# Shaping a minibinder against the PH domain of Src kinase-associated phosphoprotein 2

Let us begin with a phenylalanine: an oily ring in a loop, just beyond a run of charged side chains. It belongs to our target, the PH domain of human Src kinase-associated phosphoprotein 2.

Here is the target: FVLKAGYLEKRRKDHSFLGFEWQKRWCALSKTVFYYYGSDKDKQQKGEFAIDGYSVRMNNTLRKDGKKDCCFEISAPDKRIYQFTAASPKDAEEWVQQLKFVLQ

And here is our starting binder, 81 residues long: SLERDMRRILRKMRRLLREAQQPGLTEREKDRIDRRLDRYEGRLHRALIRARRRGEKPTKKERRLFKKQRAVSKQILDDVM

The predicted pose of the binder on its target:
């Protein structure tokens, strides 16, 4: 049962280590597990994590371009931070609200 | 020498790539691989700076080794990020 799915850009270090880059990922939230794949046609996921214990928020400081209001993050102390750009501000808010609903 | 250092670092990074390609890695294991990659990249960067300060220009073989190292680094990041 998938609560929400769609393409997001997931933030990572540039392979030159001089900055960050955004990589297209097919993402799906199922129950309390967040999955991400290289594309919606990939058989194998790139990764997954349980969102239990995480916080989620909009974050308009991750980009300086016209997509700055499309960004959100999922984070917790001493854990991996997951930062995303959605297709639109509305899509980002929908992801945040869905994640917050599950985390309550 | 710079070439010897680069070959040693590349060997370690190829070993790290094999770890990164294992199925079922946890997010914690991916973070550990990422941190080790950062250390190898830092070692390479410092070795290049030292050689440049000695007035040494990279040889053709060393430029080739650098291209290989960048390709391995990209593959590791693609697997763990």
């Amino acid at each position: 049962f998938v609560l929400k799915a769609g393409y997001l850009e997931k933030r990572r270090k540039d392979h030159s280590f001089l900055g960050f880059e955004w990589q297209k990922r097919w993402c799906a939230l199922s129950k309390t597990v967040f999955y991400y794949y290289g594309s919606d046609k990939d058989k194998q996921q790139k990764g997954e994590f349980a969102i239990d214990g995480y916080s989620v928020r909009m974050n308009n400081t991750l980009r300086k371009d016209g997509k700055k209001d499309c960004c959100f993050e999922i984070s917790a102390p001493d854990k991996r931070i997951y930062q995303f750009t959605a297709a639109s501000p509305k899509d980002a808010e929908e992801w945040v609200q869905q994640l917050k609903f599950v985390l309550q | 020498s710079l070439e010897r250092d680069m070959r040693r670092i590349l060997r370690k990074m190829r070993r790290l790539l094999r770890e990164a390609q294992q199925p079922g890695l946890t997010e914690r294991e991916k973070d550990r691989i990422d941190r080790r990659l950062d250390r190898y990249e830092g070692r390479l960067h410092r070795a290049l700076i030292r050689a440049r300060r000695r007035g040494e220009k990279p040889t053709k073989k060393e430029r080739r080794l650098f291209k290989k190292q960048r390709a391995v680094s990209k593959q590791i990041l693609d697997d763990v990020m």

None of these binders has been made or tested; every structure and outcome is computed. Each trial mutates the best design so far, which we call the parent sequence.

## Trial 1: M81D

We first assess M81D, whose predicted binding is on par with the parent sequence. The binder's last residue turns from oily to acidic, but neither version can be placed reliably on the target, so we have no contacts to interpret. Met81 stays.

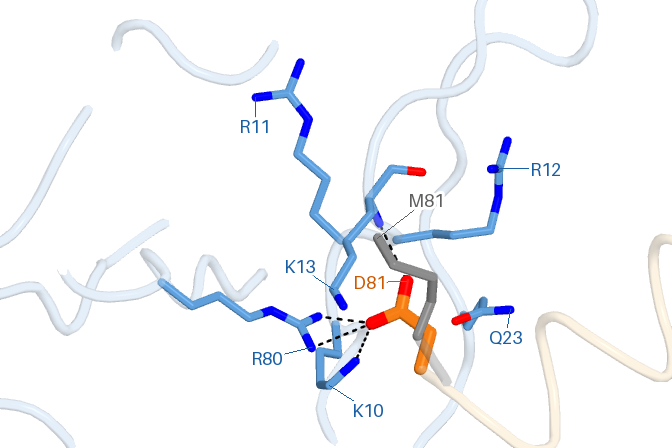
M81D near target Lys10, Arg12 and Gln23, with the old side chain gray, the new one orange and target residues blue. These views use one predicted model apiece and draw its polar contacts as dashes; only those that persist from model to model count as bonds in the text.

## Trial 2: D34E and S73A

For D34E with S73A, the computed verdict is strongly beneficial, and a definite binding mode appears. In the binder's second helix, Glu34 lies against target Arg12, hydrogen-bonds to the backbone of target Lys13 and forms a salt bridge with target Arg80. In the third helix, Ala73 just grazes target Leu18 and Phe20. Glutamate's extra reach plausibly suits this basic patch, though we cannot separate the two mutations. We keep both.

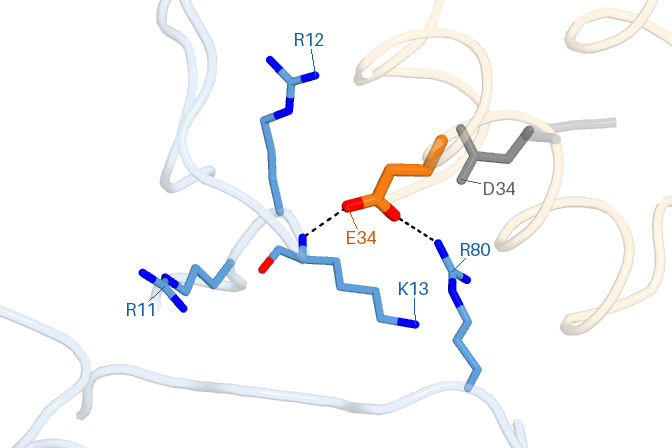
D34E beside target Arg12, Lys13 and Arg80.

## Trial 3: H45R

H45R nudges predicted binding slightly upward. Histidine and arginine both rest on target Phe17, our loop phenylalanine, from the second helix, so the contacts do not explain the gain. Arg45 joins the parent sequence.

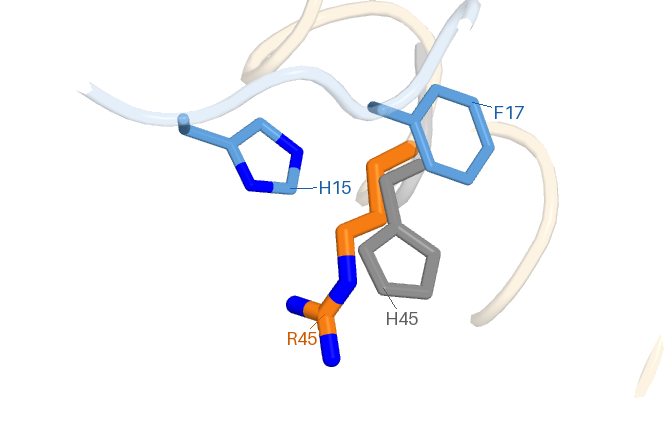
H45R beside target His15 and Phe17.

## Trial 4: D38S and R45K

With D38S and R45K, modelled binding is probably weaker. Binder Asp38, in the second helix, pairs with target Arg12, despite the like charge of target Asp14 nearby. Serine offers only hydrogen bonds, to that arginine and the backbone of target His15, while binder Lys45 still meets target Phe17. Losing the salt bridge may be the cost. We keep neither.

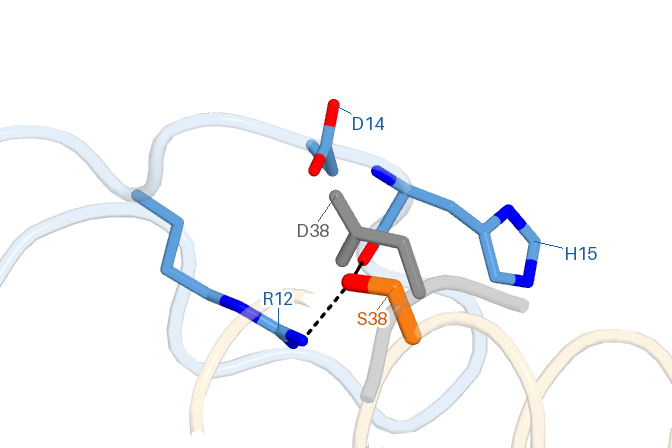
D38S among target Arg12, Asp14 and His15.

## Trial 5: Q69L and A73M

The computed verdict on Q69L with A73M is inconsequential. In the third helix, Leu69 finds no lasting partner, while Met73 extends alanine's contact with target Leu18 to target Phe20. However, binder Leu44 and Phe66 leave target Phe17, so gains and losses may cancel. The parent sequence stands.

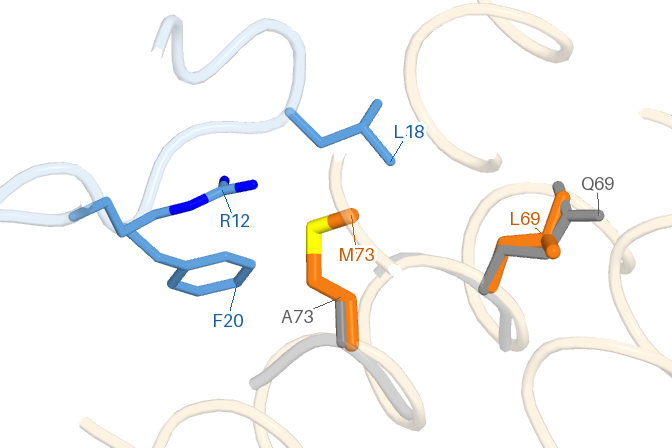
A73M and Q69L near target Arg12, Leu18 and Phe20.

## Trial 6: K61V and Q69I

K61V with Q69I moves predicted binding upward. Both lie in the third helix, where position 61 never settles against the target and Ile69, like the glutamine before it, only brushes target Leu18. The contacts offer no explanation, but both mutations go forward.

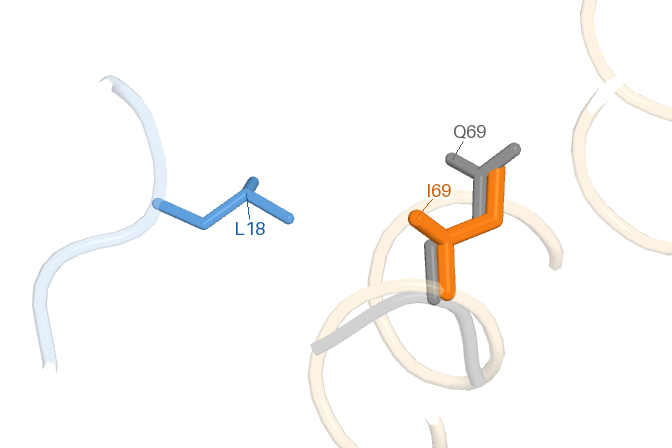
Q69I beside target Leu18.

## Trial 7: R45V and D78T

The variant with R45V and D78T is predicted to bind far more weakly. Binder Val45 still touches target Phe17. Late in the third helix, Thr78 retains backbone hydrogen bonds to target Arg25 and Lys46 but loses aspartate's bond to target Gln23. That loss may matter, as may putting two beta-branched residues into helices. We discard both.

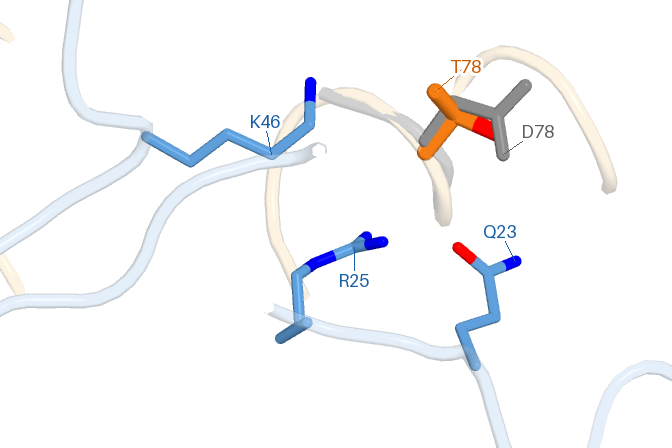
D78T near target Gln23, Arg25 and Lys46.

## Trial 8: D31Y and E34W

For D31Y with E34W, the computed verdict is severely detrimental. In the parent sequence, Asp31 leans on target Arg80 and Glu34 pairs with its charge. With two aromatic rings there, no dependable binding mode remains, presumably because they add bulk and remove complementary charge. Both acids stay.

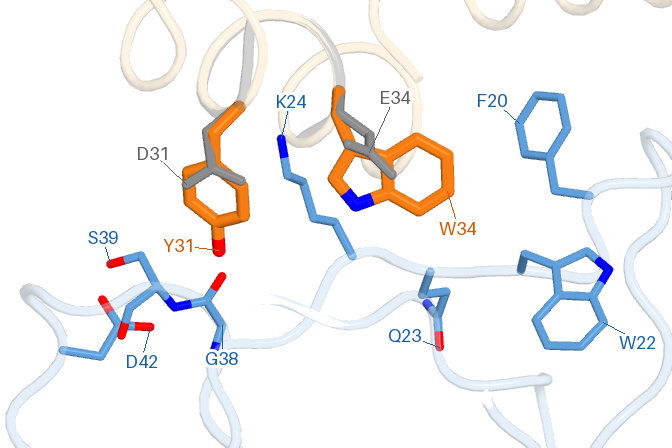
E34W and D31Y, with the old binder overlaid on the new pose, near target Phe20, Trp22 and Lys24.

## Trial 9: E41L and K74Y

E41L with K74Y sends predicted binding sharply downward. Binder Glu41, in the second helix, makes a salt bridge to target Arg12 and hydrogen bonds to target Ser16 and the Leu18 backbone; leucine merely rests against target His15 and Leu18. Binder position 74 switches from target Phe20 to Arg12, and binder Glu34 and Asp38 lose salt bridges too. Packing seems a poor substitute for this polar network, and we keep neither mutation.

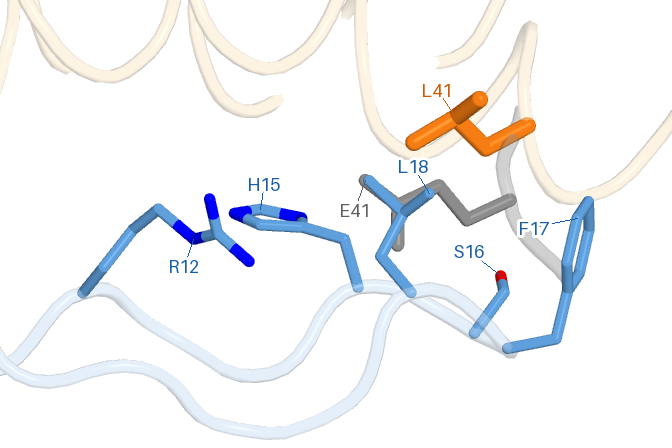
E41L among target Arg12, His15, Ser16 and Leu18.

## Trial 10: R45K and K67R

With R45K and K67R, modelled binding is about level with the parent sequence, which we retain. Binder Lys45 preserves the contact with target Phe17, and position 67 has no regular partner either way. Lysine thus seems tolerated, which points toward D38S in trial 4.

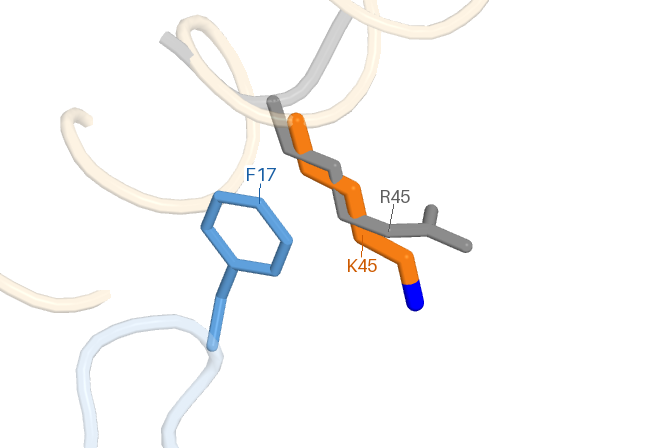
R45K beside target Phe17.

## Trial 11: D31A and L37Y

D31A with L37Y is computed to be highly detrimental. Binder Ala31 gives up aspartate's contact with target Arg80, while Tyr37 presses on target Arg12, which leucine hardly reaches. Binder Glu27 also loses its hold on target Tyr36 and Glu48. Perhaps the larger ring shifts the second helix, although the missing acid could matter as much. Neither goes forward.

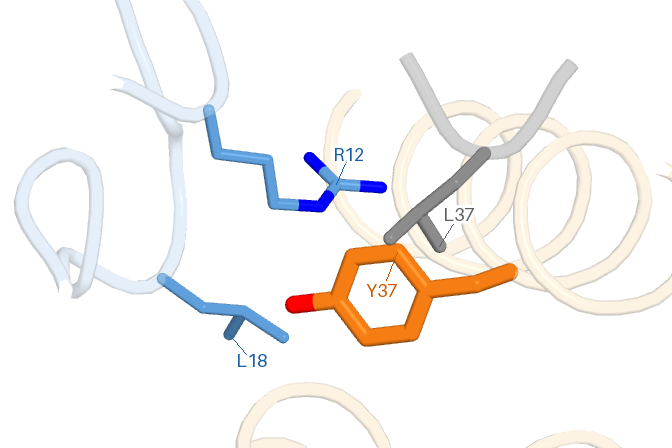
L37Y near target Arg12 and Leu18.

## Trial 12: D79E

D79E leaves predicted binding essentially unmoved. Either acid at this third-helix position only skims target Lys46, so extra length apparently buys little. Asp79 stays.

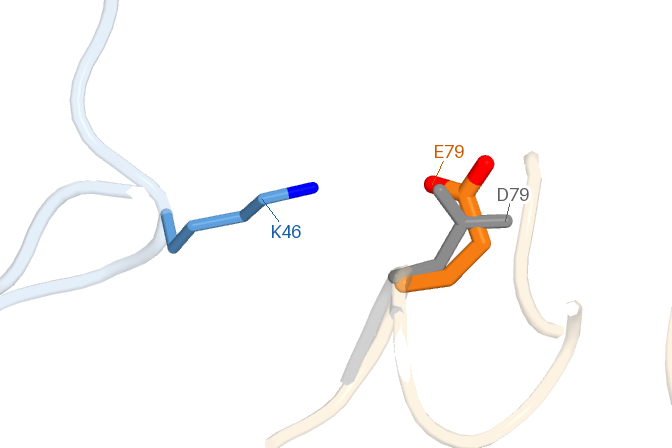
D79E beside target Lys46.

## Trial 13: R45L and M81N

With R45L and M81N, expected binding is weaker. Binder Leu45 still meets target Phe17. At the binder's tip, Asn81 adds hydrogen bonds to target Lys10 but loses methionine's packing against target Arg11, Arg12 and Gln23. A long, nonpolar side chain may better suit their carbon stems, though R45L could share the blame. We drop both.

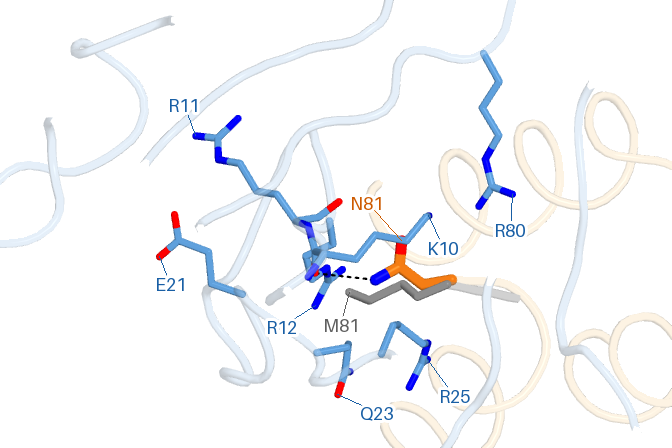
M81N among target Lys10, Arg11, Arg12 and Gln23.

## Trial 14: R35D and L48V

The computed verdict on R35D with L48V is beneficial. In the second helix, Arg35 holds a positive charge close to target Lys13; aspartate turns that likely repulsion into a salt bridge. Binder Asp31 also gains a bridge to target Arg80, while Val48, like leucine, contacts target Phe17. Charge reversal is the natural explanation, though it is never tried alone. We keep both.

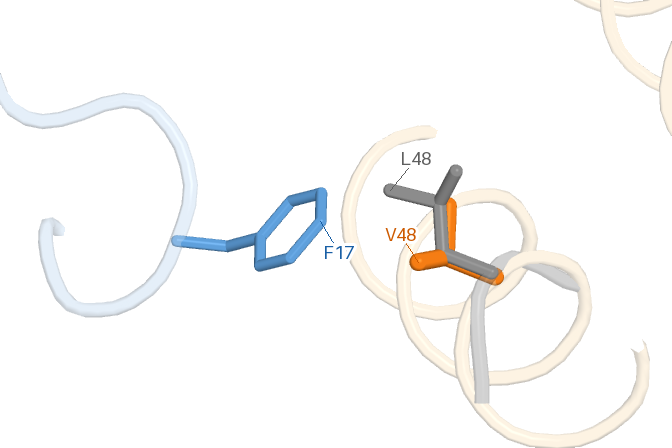
L48V beside target Phe17.

## Trial 15: F66W

F66W shifts predicted binding in no clear direction. From the third helix, either ring covers target Phe17 and Leu18. Binder Arg70 loses its packing on that leucine while other contacts form, suggesting an even trade. Phe66 stays.

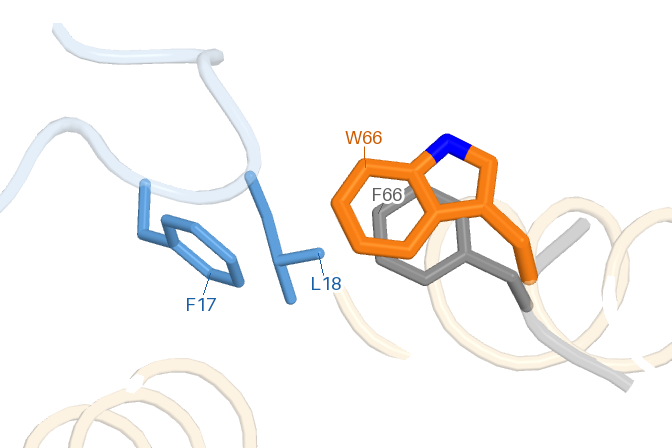
F66W beside target Phe17 and Leu18.

## Trial 16: E27R and R70Y

With E27R and R70Y, modelled binding is far weaker. Binder Glu27, in the second helix, hydrogen-bonds to target Tyr36 and Tyr82 and pairs with target Arg80. Binder Arg70 lies across target Leu18 and Phe20, bonding to the leucine's backbone. The variant has no reliable placement. Facing arginine with arginine is a plausible cause, but either mutation could contribute, and we reject both.

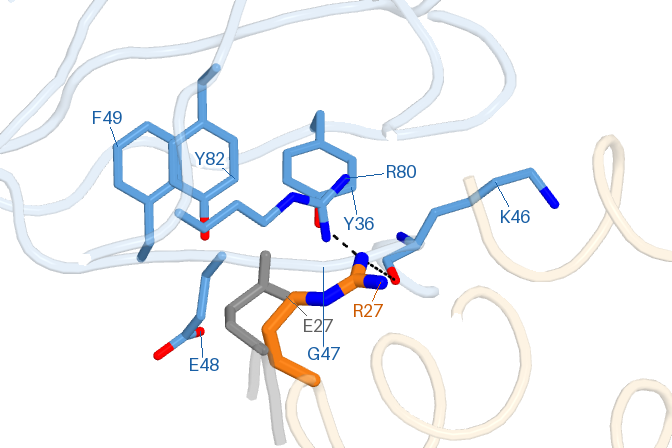
E27R near target Tyr36, Arg80 and Tyr82.

## Trial 17: R43E and R45H

R43E with R45H is computed to be inconsequential. Binder position 43 has no persistent contact before or after, and His45 still meets target Phe17. Binder Asp31 and Asp38 lose salt bridges without evident penalty, which warns us against reading too much into any single contact. The parent sequence stands.

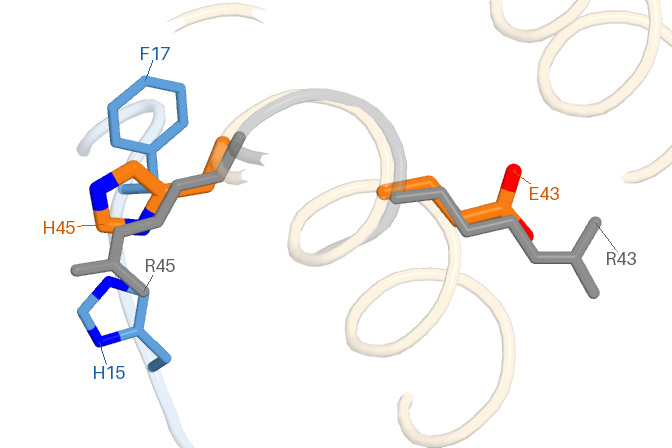
R45H and R43E with target His15 and Phe17.

## Trial 18: E27D and V80Q

E27D with V80Q drives predicted binding steeply downward, and the binder again lacks a trustworthy placement. Binder Asp27 keeps the charge but may be too short to reach glutamate's partners, target Tyr36, Tyr82 and Arg80. Binder Val80 bonds through its backbone to target Arg80, an arrangement glutamine might also disturb. We keep neither.

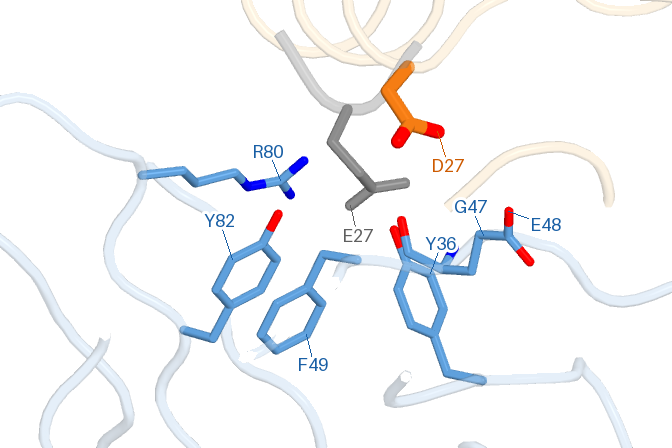
E27D near target Tyr36, Arg80 and Tyr82.

## What this target wants

Our best design carries D34E, R35D, H45R, L48V, K61V, Q69I and S73A. It has a confidently modelled interface and is predicted to bind far better than the start.

Here is its sequence: SLERDMRRILRKMRRLLREAQQPGLTEREKDRIEDRLDRYEGRLRRAVIRARRRGEKPTKVERRLFKKIRAVAKQILDDVM

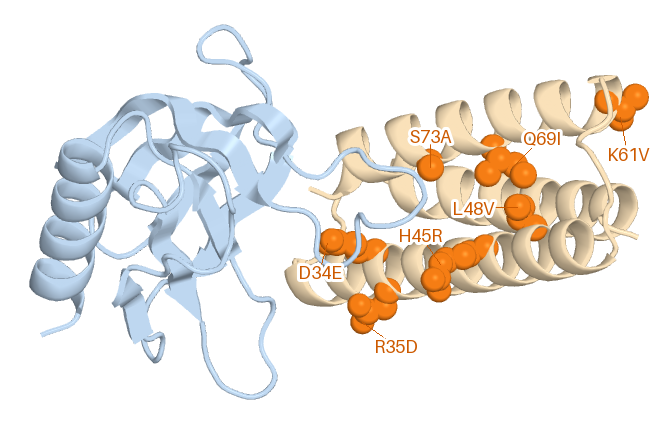
The whole final complex, with the target pale blue, the binder pale orange and side chains that differ from the start as orange spheres.

So what do the predictions favor? First, an acidic stripe along the binder's second helix. Glu27, Asp31 and Glu34 face target Arg80; Asp31 and Asp35 face target Lys13; Asp38 and Glu41 face target Arg12. Length appears to matter too, with glutamate favored over aspartate at positions 27 and 34, although both comparisons involve a second mutation.

Second, they favor nonpolar cover for the loop where we began. Binder Leu44, Arg45, Val48 and Phe66 gather around target Phe17, while binder Leu77 and the long side chains of Arg70 and Lys74 meet target Phe20. Beyond them, binder Asp78, Val80 and Met81 supply backbone hydrogen bonds, with methionine adding packing.

The predictions caution against trading the stripe's acids for oily, aromatic or basic residues, and extra bulk at binder positions 66 and 73 brings no evident gain. They favor a binder that answers the target's positive charges with acids long enough to reach them, while keeping that phenylalanine covered.